A binder for this site had to cover nonpolar side chains spread across helices and loops while accommodating the charged, mostly acidic, residues among them. The target was a Serratia fonticola protein annotated as a DNA-directed RNA polymerase subunit alpha C-terminal domain-containing protein. All structures and outcomes described here were predicted by a model, and none was measured.

Target sequence, possibly a single domain of the protein: MNIELNQEEATQIIELINQAWLDGFDNQELNSVFEKLKLALEQDSLKGDSLLVKIEHLGISTRTKNIFTSNGILTVGELINLGVIGALKLNNFGRGAQSEVTTALLKLGLTWPIRGGNNHG

Starting minibinder, 66 residues: SLPMAALIISELKQIFATFYKLFYPGEEVDLNNFDELGEEFVKKYKKDDSPPAKTVKLIYKIVKRN

The binder faced the target with helices 1 and 3. Each mutant was made from, and compared with, the best binder so far, called the working design.

The first mutant combined A6E and T18I in helix 1. The backbone of Ala6 had hydrogen-bonded to target Lys36, while Thr18 had touched target Asn27 and Leu30 and hydrogen-bonded to Glu29. The mutant outperformed the starting binder in silico and became the working design. In a shifted pose, Glu6 had no stable partner, and Ile18 lay against target Phe25, Glu29 and Leu30. A nonpolar side chain plausibly suited the Phe25 and Leu30 surface, although neither mutation was tested alone.

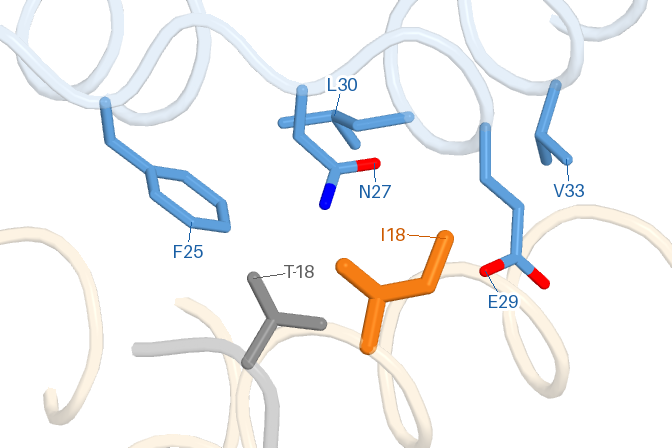
T18I is shown with the old side chain gray, the new one orange, and target Phe25, Asn27, Glu29, Leu30 and Val33 blue. Here and below, any dashes link polar atoms that lie close in one sampled model; some don't hold up in repeat predictions, and the text doesn't count them.

L12K, F19L and L58H were made together. Leu12 had contacted target Ile13 and Leu37; Phe19, target Ile17, Ala20, Phe25 and Leu30; and Leu58 in helix 3, target Gln12 and Ile13. By the model, this mutant was far less likely to bind. No reliable pose emerged, possibly because polar groups had replaced leucines facing nonpolar surface, though the lost ring could also have mattered.

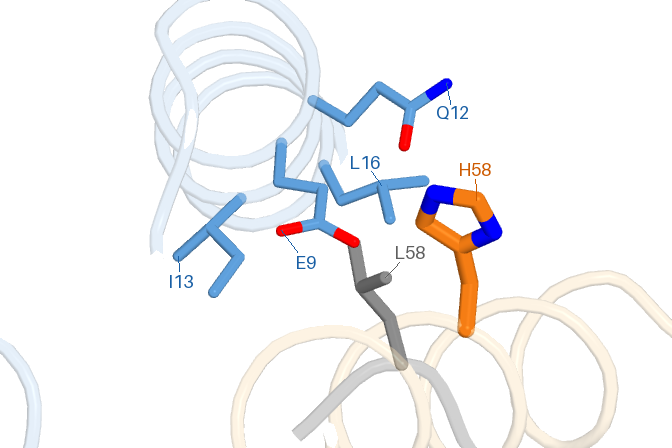
L58H is overlaid on the working design's pose beside target Glu9, Gln12, Ile13 and Leu16.

In helix 3, P51G was paired with R65L. Pro51 had grazed target Leu16, Gln19 and Asp23, while Arg65 had formed salt bridges with target Glu4 and Glu9 and a hydrogen bond to the Glu4 backbone. The mutant performed about the same in silico and was not kept. Gly51 only brushed target Leu16, and Leu65 made no lasting contact. The arginine's interactions therefore seemed dispensable, perhaps because water competes well for such groups.

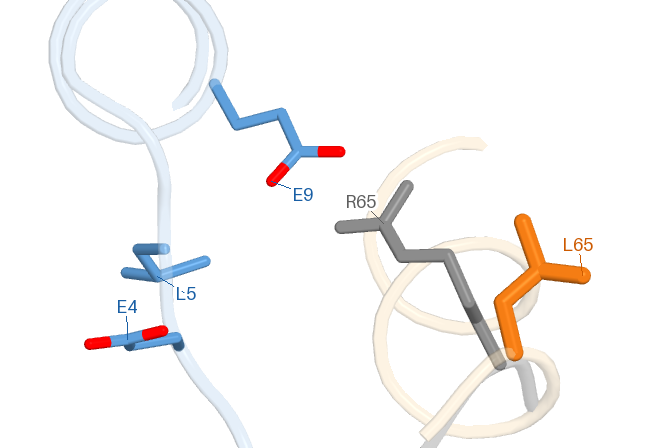
R65L is shown with target Glu4, Leu5 and Glu9.

Another mutant carried S1F, L22F and L58P. Ser1 had lightly touched target Met1 and Asn2, Leu22 had rested on target Phe25, and Leu58 on target Gln12 and Ile13. It greatly underperformed in silico and could not be placed with confidence. Proline lacks a backbone amide hydrogen and may have disrupted helix 3, but its effect was not isolated.

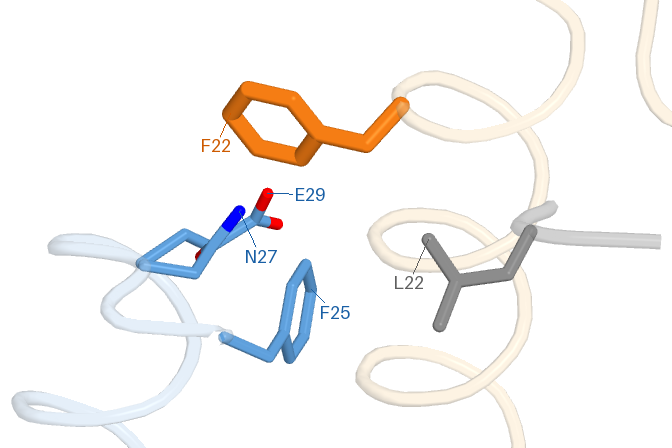
L22F is overlaid on the working design's pose near target Phe25, Asn27 and Glu29.

S1D, I18K and L58E each introduced a charge. Ser1 had skimmed the target's N terminus, Ile18 had covered target Phe25, Glu29 and Leu30, and Leu58 had met target Gln12 and Ile13. The model rated binding far less likely and gave no dependable pose. The cost of stripping water from charges at positions 18 and 58 was a plausible cause.

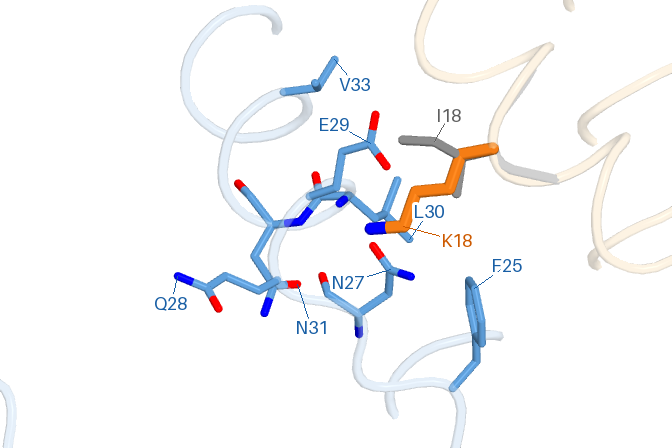
I18K is overlaid on the working design's pose among target residues including Phe25, Glu29 and Leu30.

A5S, L7M and T55V came next. Ala5 had touched target Ile3, Leu7 had touched target Ala40, and Thr55 had just reached target Leu16 and Ile17. The mutant was about as likely to bind, by the model, and the working design stood. Ser5 and Met7 had no persistent contacts, while Val55 settled against target Leu16. These small changes may have been unimportant or may have cancelled.

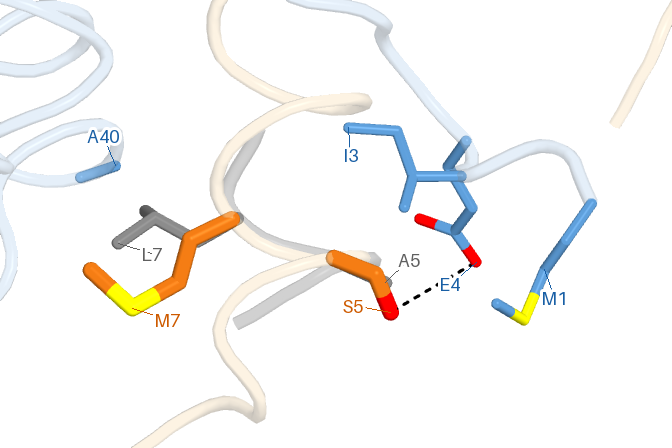
A5S and L7M are shown with target Met1, Ile3, Glu4 and Ala40.

The single mutation E11L replaced a helix 1 glutamate that had lain against target Val33, Lys36 and Leu37. This mutant outperformed the working design in silico and was carried forward. Leu11 kept the same neighbors, and binder Pro51 gained contact with target Ala20. Despite the nearby lysine, the patch apparently preferred hydrocarbon, which can pack against valine, leucine and the lysine's aliphatic stem without burying a charge.

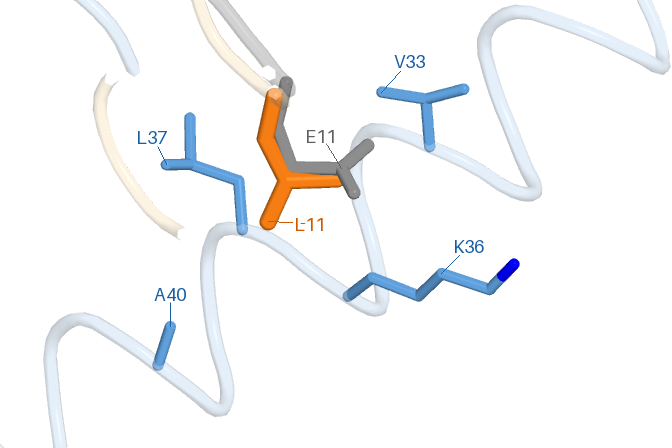
E11L is shown with target Val33, Lys36, Leu37 and Ala40.

I18Y and R65K changed the isoleucine on target Phe25, Glu29 and Leu30 and the arginine bridging target Glu4 and Glu9. Binding became much less likely, by the model. Tyr18 touched target Asn27 and Leu30 but not Phe25, and binder Phe19 lost target Ile17. Lys65 retained the backbone hydrogen bond and the Glu9 salt bridge. Since losing Arg65 had been tolerated earlier, a poor fit of the bulky tyrosine was the likelier explanation.

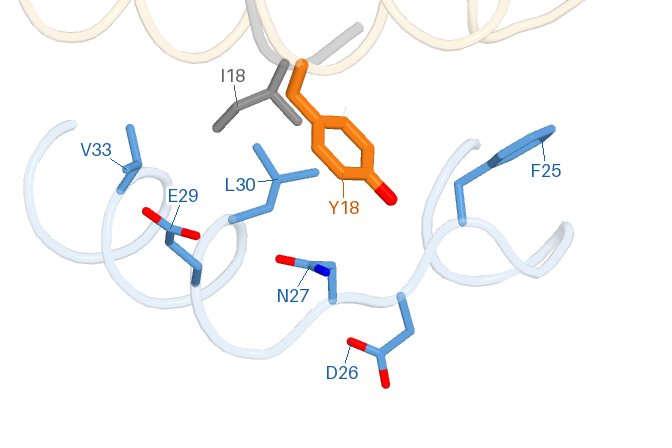
I18Y is shown among target residues including Phe25, Asn27, Glu29 and Leu30.

S1A, A5D and L12V were then combined. Ser1 had grazed target Asp44, Ala5 had met target Ile3, and Leu12 had met target Leu37. The combination underperformed in silico. Ala1 had no stable contact, Asp5 sat close to the like charge of target Glu4, and Val12 still reached target Leu37. Binder Arg65 also lost its salt bridge to target Glu4. Repulsion, the shorter side chain at position 12, or both could have been responsible.

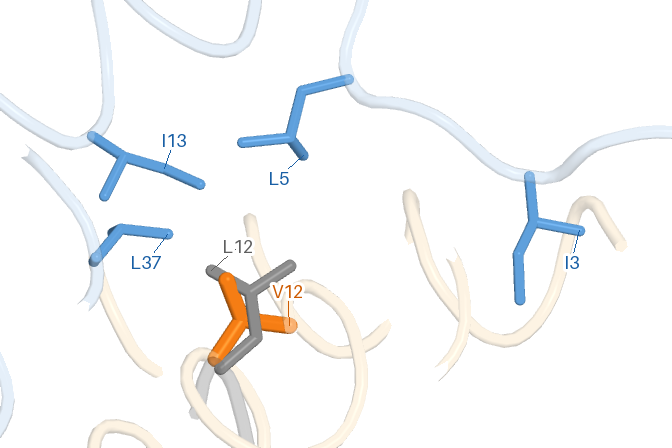
L12V is shown with target Ile3, Leu5, Ile13 and Leu37.

F19W alone enlarged the ring that had sat among target Ile17, Ala20, Phe25 and Leu30. The mutant underperformed by a wide margin in silico. Trp19 kept these partners except Ile17, and binder Ile18 lost target Phe25. The indole probably could not seat itself as the phenyl ring had, and disturbed the adjacent packing.

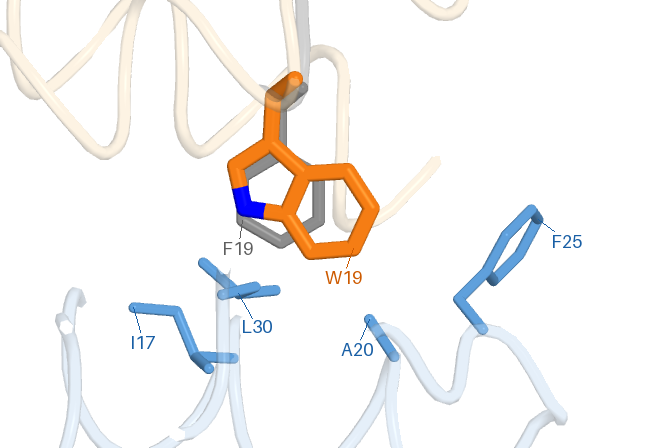
F19W is shown with target Ile17, Ala20, Phe25 and Leu30.

F19V with L22F removed the ring from that same cluster and placed one a helical turn away, where Leu22 had touched target Phe25. By the model, the pair made binding far less likely. Val19 reached only target Phe25 and Leu30, and Phe22 stayed on Phe25. Valine seemed too short to reach target Ile17 and Ala20, and the new ring did not replace those contacts.

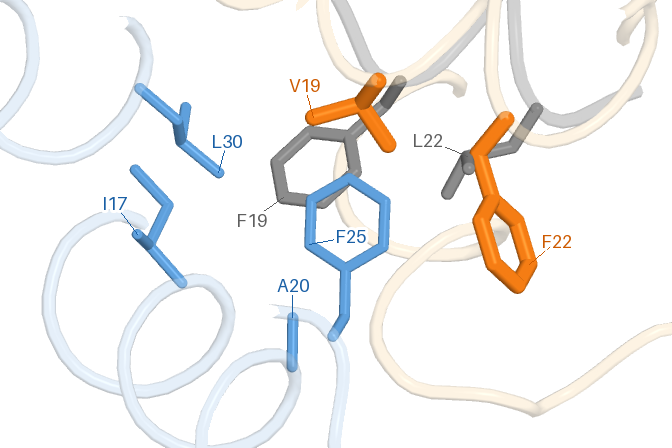
F19V and L22F are shown with target Ile17, Ala20, Phe25 and Leu30.

I18G, I62A and R65Q shortened side chains on both helices. Ile18 had covered target Phe25, Glu29 and Leu30; Ile62, target Leu5, Glu9 and Ile13; and Arg65 had paired with target Glu4 and Glu9. The result was a large underperformance in silico. The new residues made only glancing contacts, and binder Phe19 lost target Phe25. Lost isoleucine packing was the probable cause, perhaps compounded by glycine loosening helix 1.

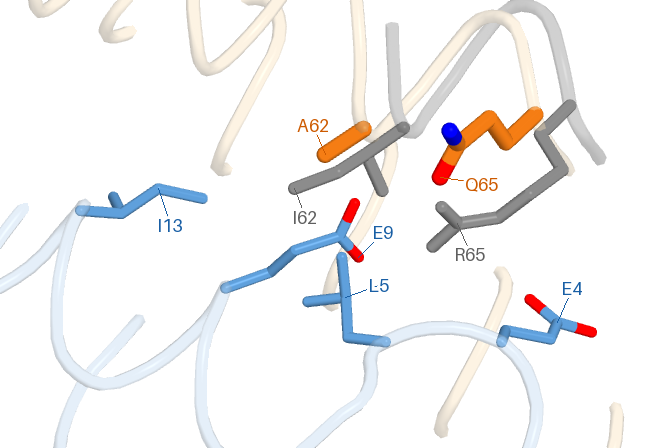
I62A and R65Q are shown with target Glu4, Leu5, Glu9 and Ile13.

L7M was tested by itself, at a leucine now in only marginal contact with target Ala40. It roughly matched the working design in silico and was not adopted. Met7 approached Ala40 just as loosely, suggesting a peripheral position.

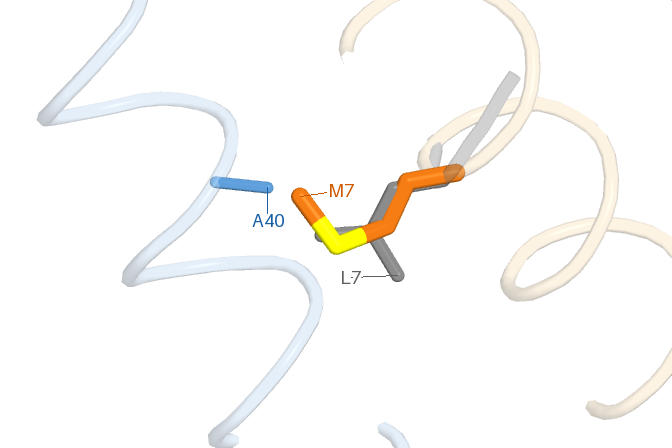
L7M is shown with target Ala40.

I18R, L22M and P51V followed. Ile18 had lain on target Phe25, Glu29 and Leu30; Leu22, on target Phe25; and Pro51, on target Leu16, Gln19 and Ala20. The model found this mutant much less likely to bind. Met22 and Val51 preserved their predecessors' contacts, but Arg18 kept only target Leu30, and binder Phe19 lost target Ile17. This pointed tentatively to position 18, where arginine formed no salt bridge with target Glu29 to offset the lost packing.

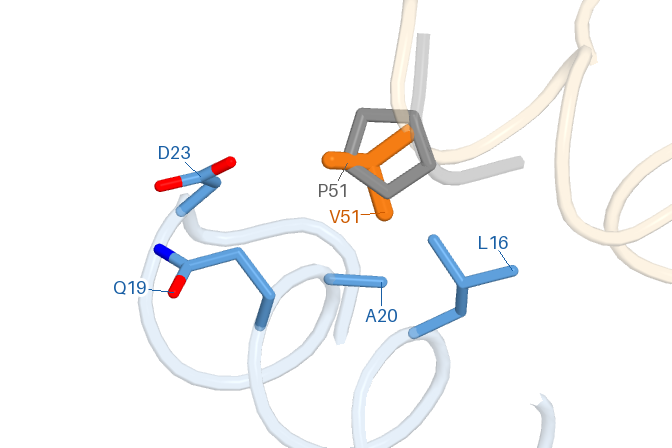
P51V is shown with target Leu16, Gln19, Ala20 and Asp23.

L58I was combined with N66L. Leu58 had contacted target Gln12 and Ile13, while the terminal Asn66 had touched target Ile3 and Glu4 and hydrogen-bonded to the Glu4 backbone. The mutant underperformed in silico. Ile58 exchanged target Ile13 for Leu16, and Leu66 touched only target Glu4, without the hydrogen bond. Branching nearer the backbone may have steered residue 58 away from Ile13, though the mutations were not separated.

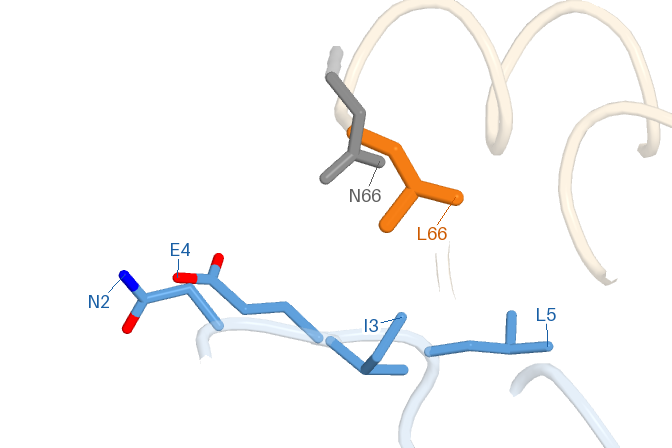
N66L is shown with target Asn2, Ile3, Glu4 and Leu5.

I8Y, L22A and N66M were introduced together. Ile8 had touched target Ile3 and Ala40; Leu22, target Phe25; and Asn66, target Ile3 and Glu4. The mutant was more likely to bind, by the model, and became the working design. Tyr8 lay against target Leu5, Leu37, Ala40, Leu41 and Asp44, hydrogen-bonding to Asp44 and the Ala40 backbone. Ala22 still touched target Phe25, and Met66 kept only target Ile3. Tyrosine plausibly helped by covering nonpolar surface while finding partners for its hydroxyl, but no mutant isolated it.

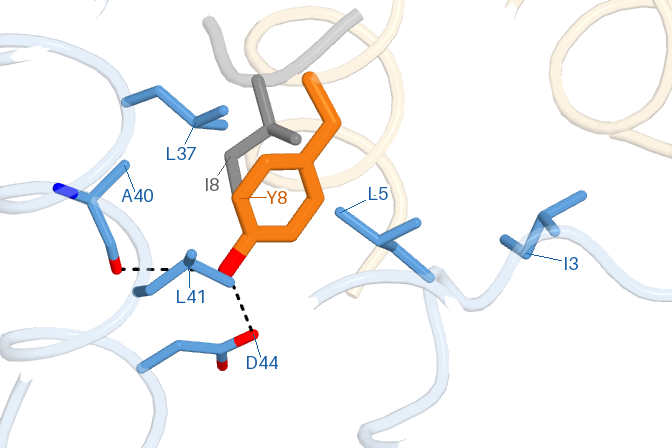
I8Y is shown with target Ile3, Leu5, Leu37, Ala40, Leu41 and Asp44.

A5Q and I62Y altered the alanine on target Ile3 and the isoleucine on target Leu5, Glu9 and Ile13. In silico, the pair underperformed. Both new residues kept those partners, and Tyr62 added a hydrogen bond to target Gln12, but binder Tyr8 lost target Leu5 and binder Leu58 lost target Ile13. The larger ring may have cost more in neighboring packing than its hydrogen bond returned.

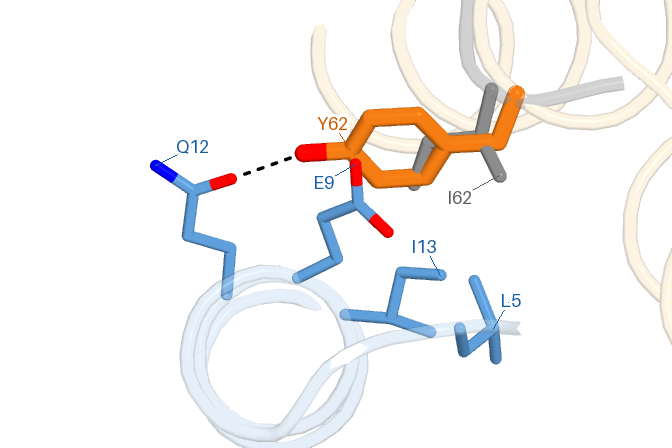
I62Y is shown with target Leu5, Glu9, Gln12 and Ile13.

F19L was paired with K54Y. Phe19 had spanned target Ile17, Ala20, Phe25 and Leu30, and Lys54 had leaned on target Leu16. Binding was far less likely, by the model. Leu19 retained only target Phe25, Tyr54 had no steady partner, and binder Ile18 and Ala22 both lost target Phe25. As with the other replacements of Phe19, the result suggested that hydrophobicity without the phenyl shape was insufficient, although K54Y may have contributed.

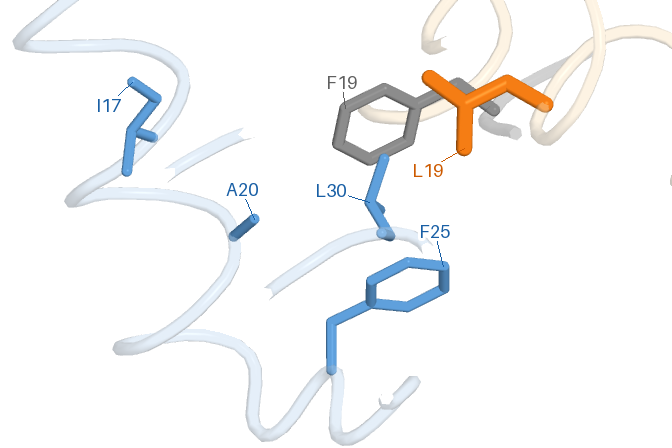
F19L is shown with target Ile17, Ala20, Phe25 and Leu30.

The best design overall carried A6E, I8Y, E11L, T18I, L22A and N66M. It far outperformed the starting binder in silico, and its interface was predicted with confidence.

Final sequence: SLPMAELYISLLKQIFAIFYKAFYPGEEVDLNNFDELGEEFVKKYKKDDSPPAKTVKLIYKIVKRM

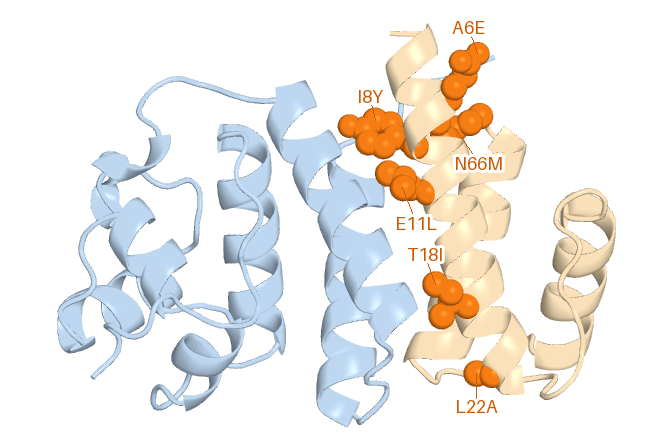
The final complex is shown with the target pale blue, the binder pale orange, and side chains that differ from the start as orange spheres.

The predictions favored a largely nonpolar face of closely fitted side chains. On binder helix 1, the clearest evidence supported leucine over glutamate at position 11, against target Val33, Lys36 and Leu37, and phenylalanine at 19, among target Ile17, Ala20, Phe25 and Leu30. Combined mutations also supported isoleucine at 18, beside target Phe25 and Leu30, and tyrosine at 8, reaching target Ala40 and Asp44. Binder Ile15 contacted target Ile17, Leu30 and Val33 but was never varied. On helix 3, the model preferred aliphatic Leu58 and Ile62 around target Ile13, again judging from combined mutations. Binder positions 7, 51, 55 and 65 tolerated some change, and alanine sufficed at 22.

The predictions argued against larger or smaller residues at binder position 19 and, less directly, against charges, tyrosine or glycine at 18, polar residues or proline at 58, and alanine or tyrosine at 62. Mutants with lysine or valine at 12, or an acid beside target Glu4, were also disfavored. In the model, preserving nonpolar packing generally appeared to matter more than keeping a salt bridge or adding a hydrogen bond.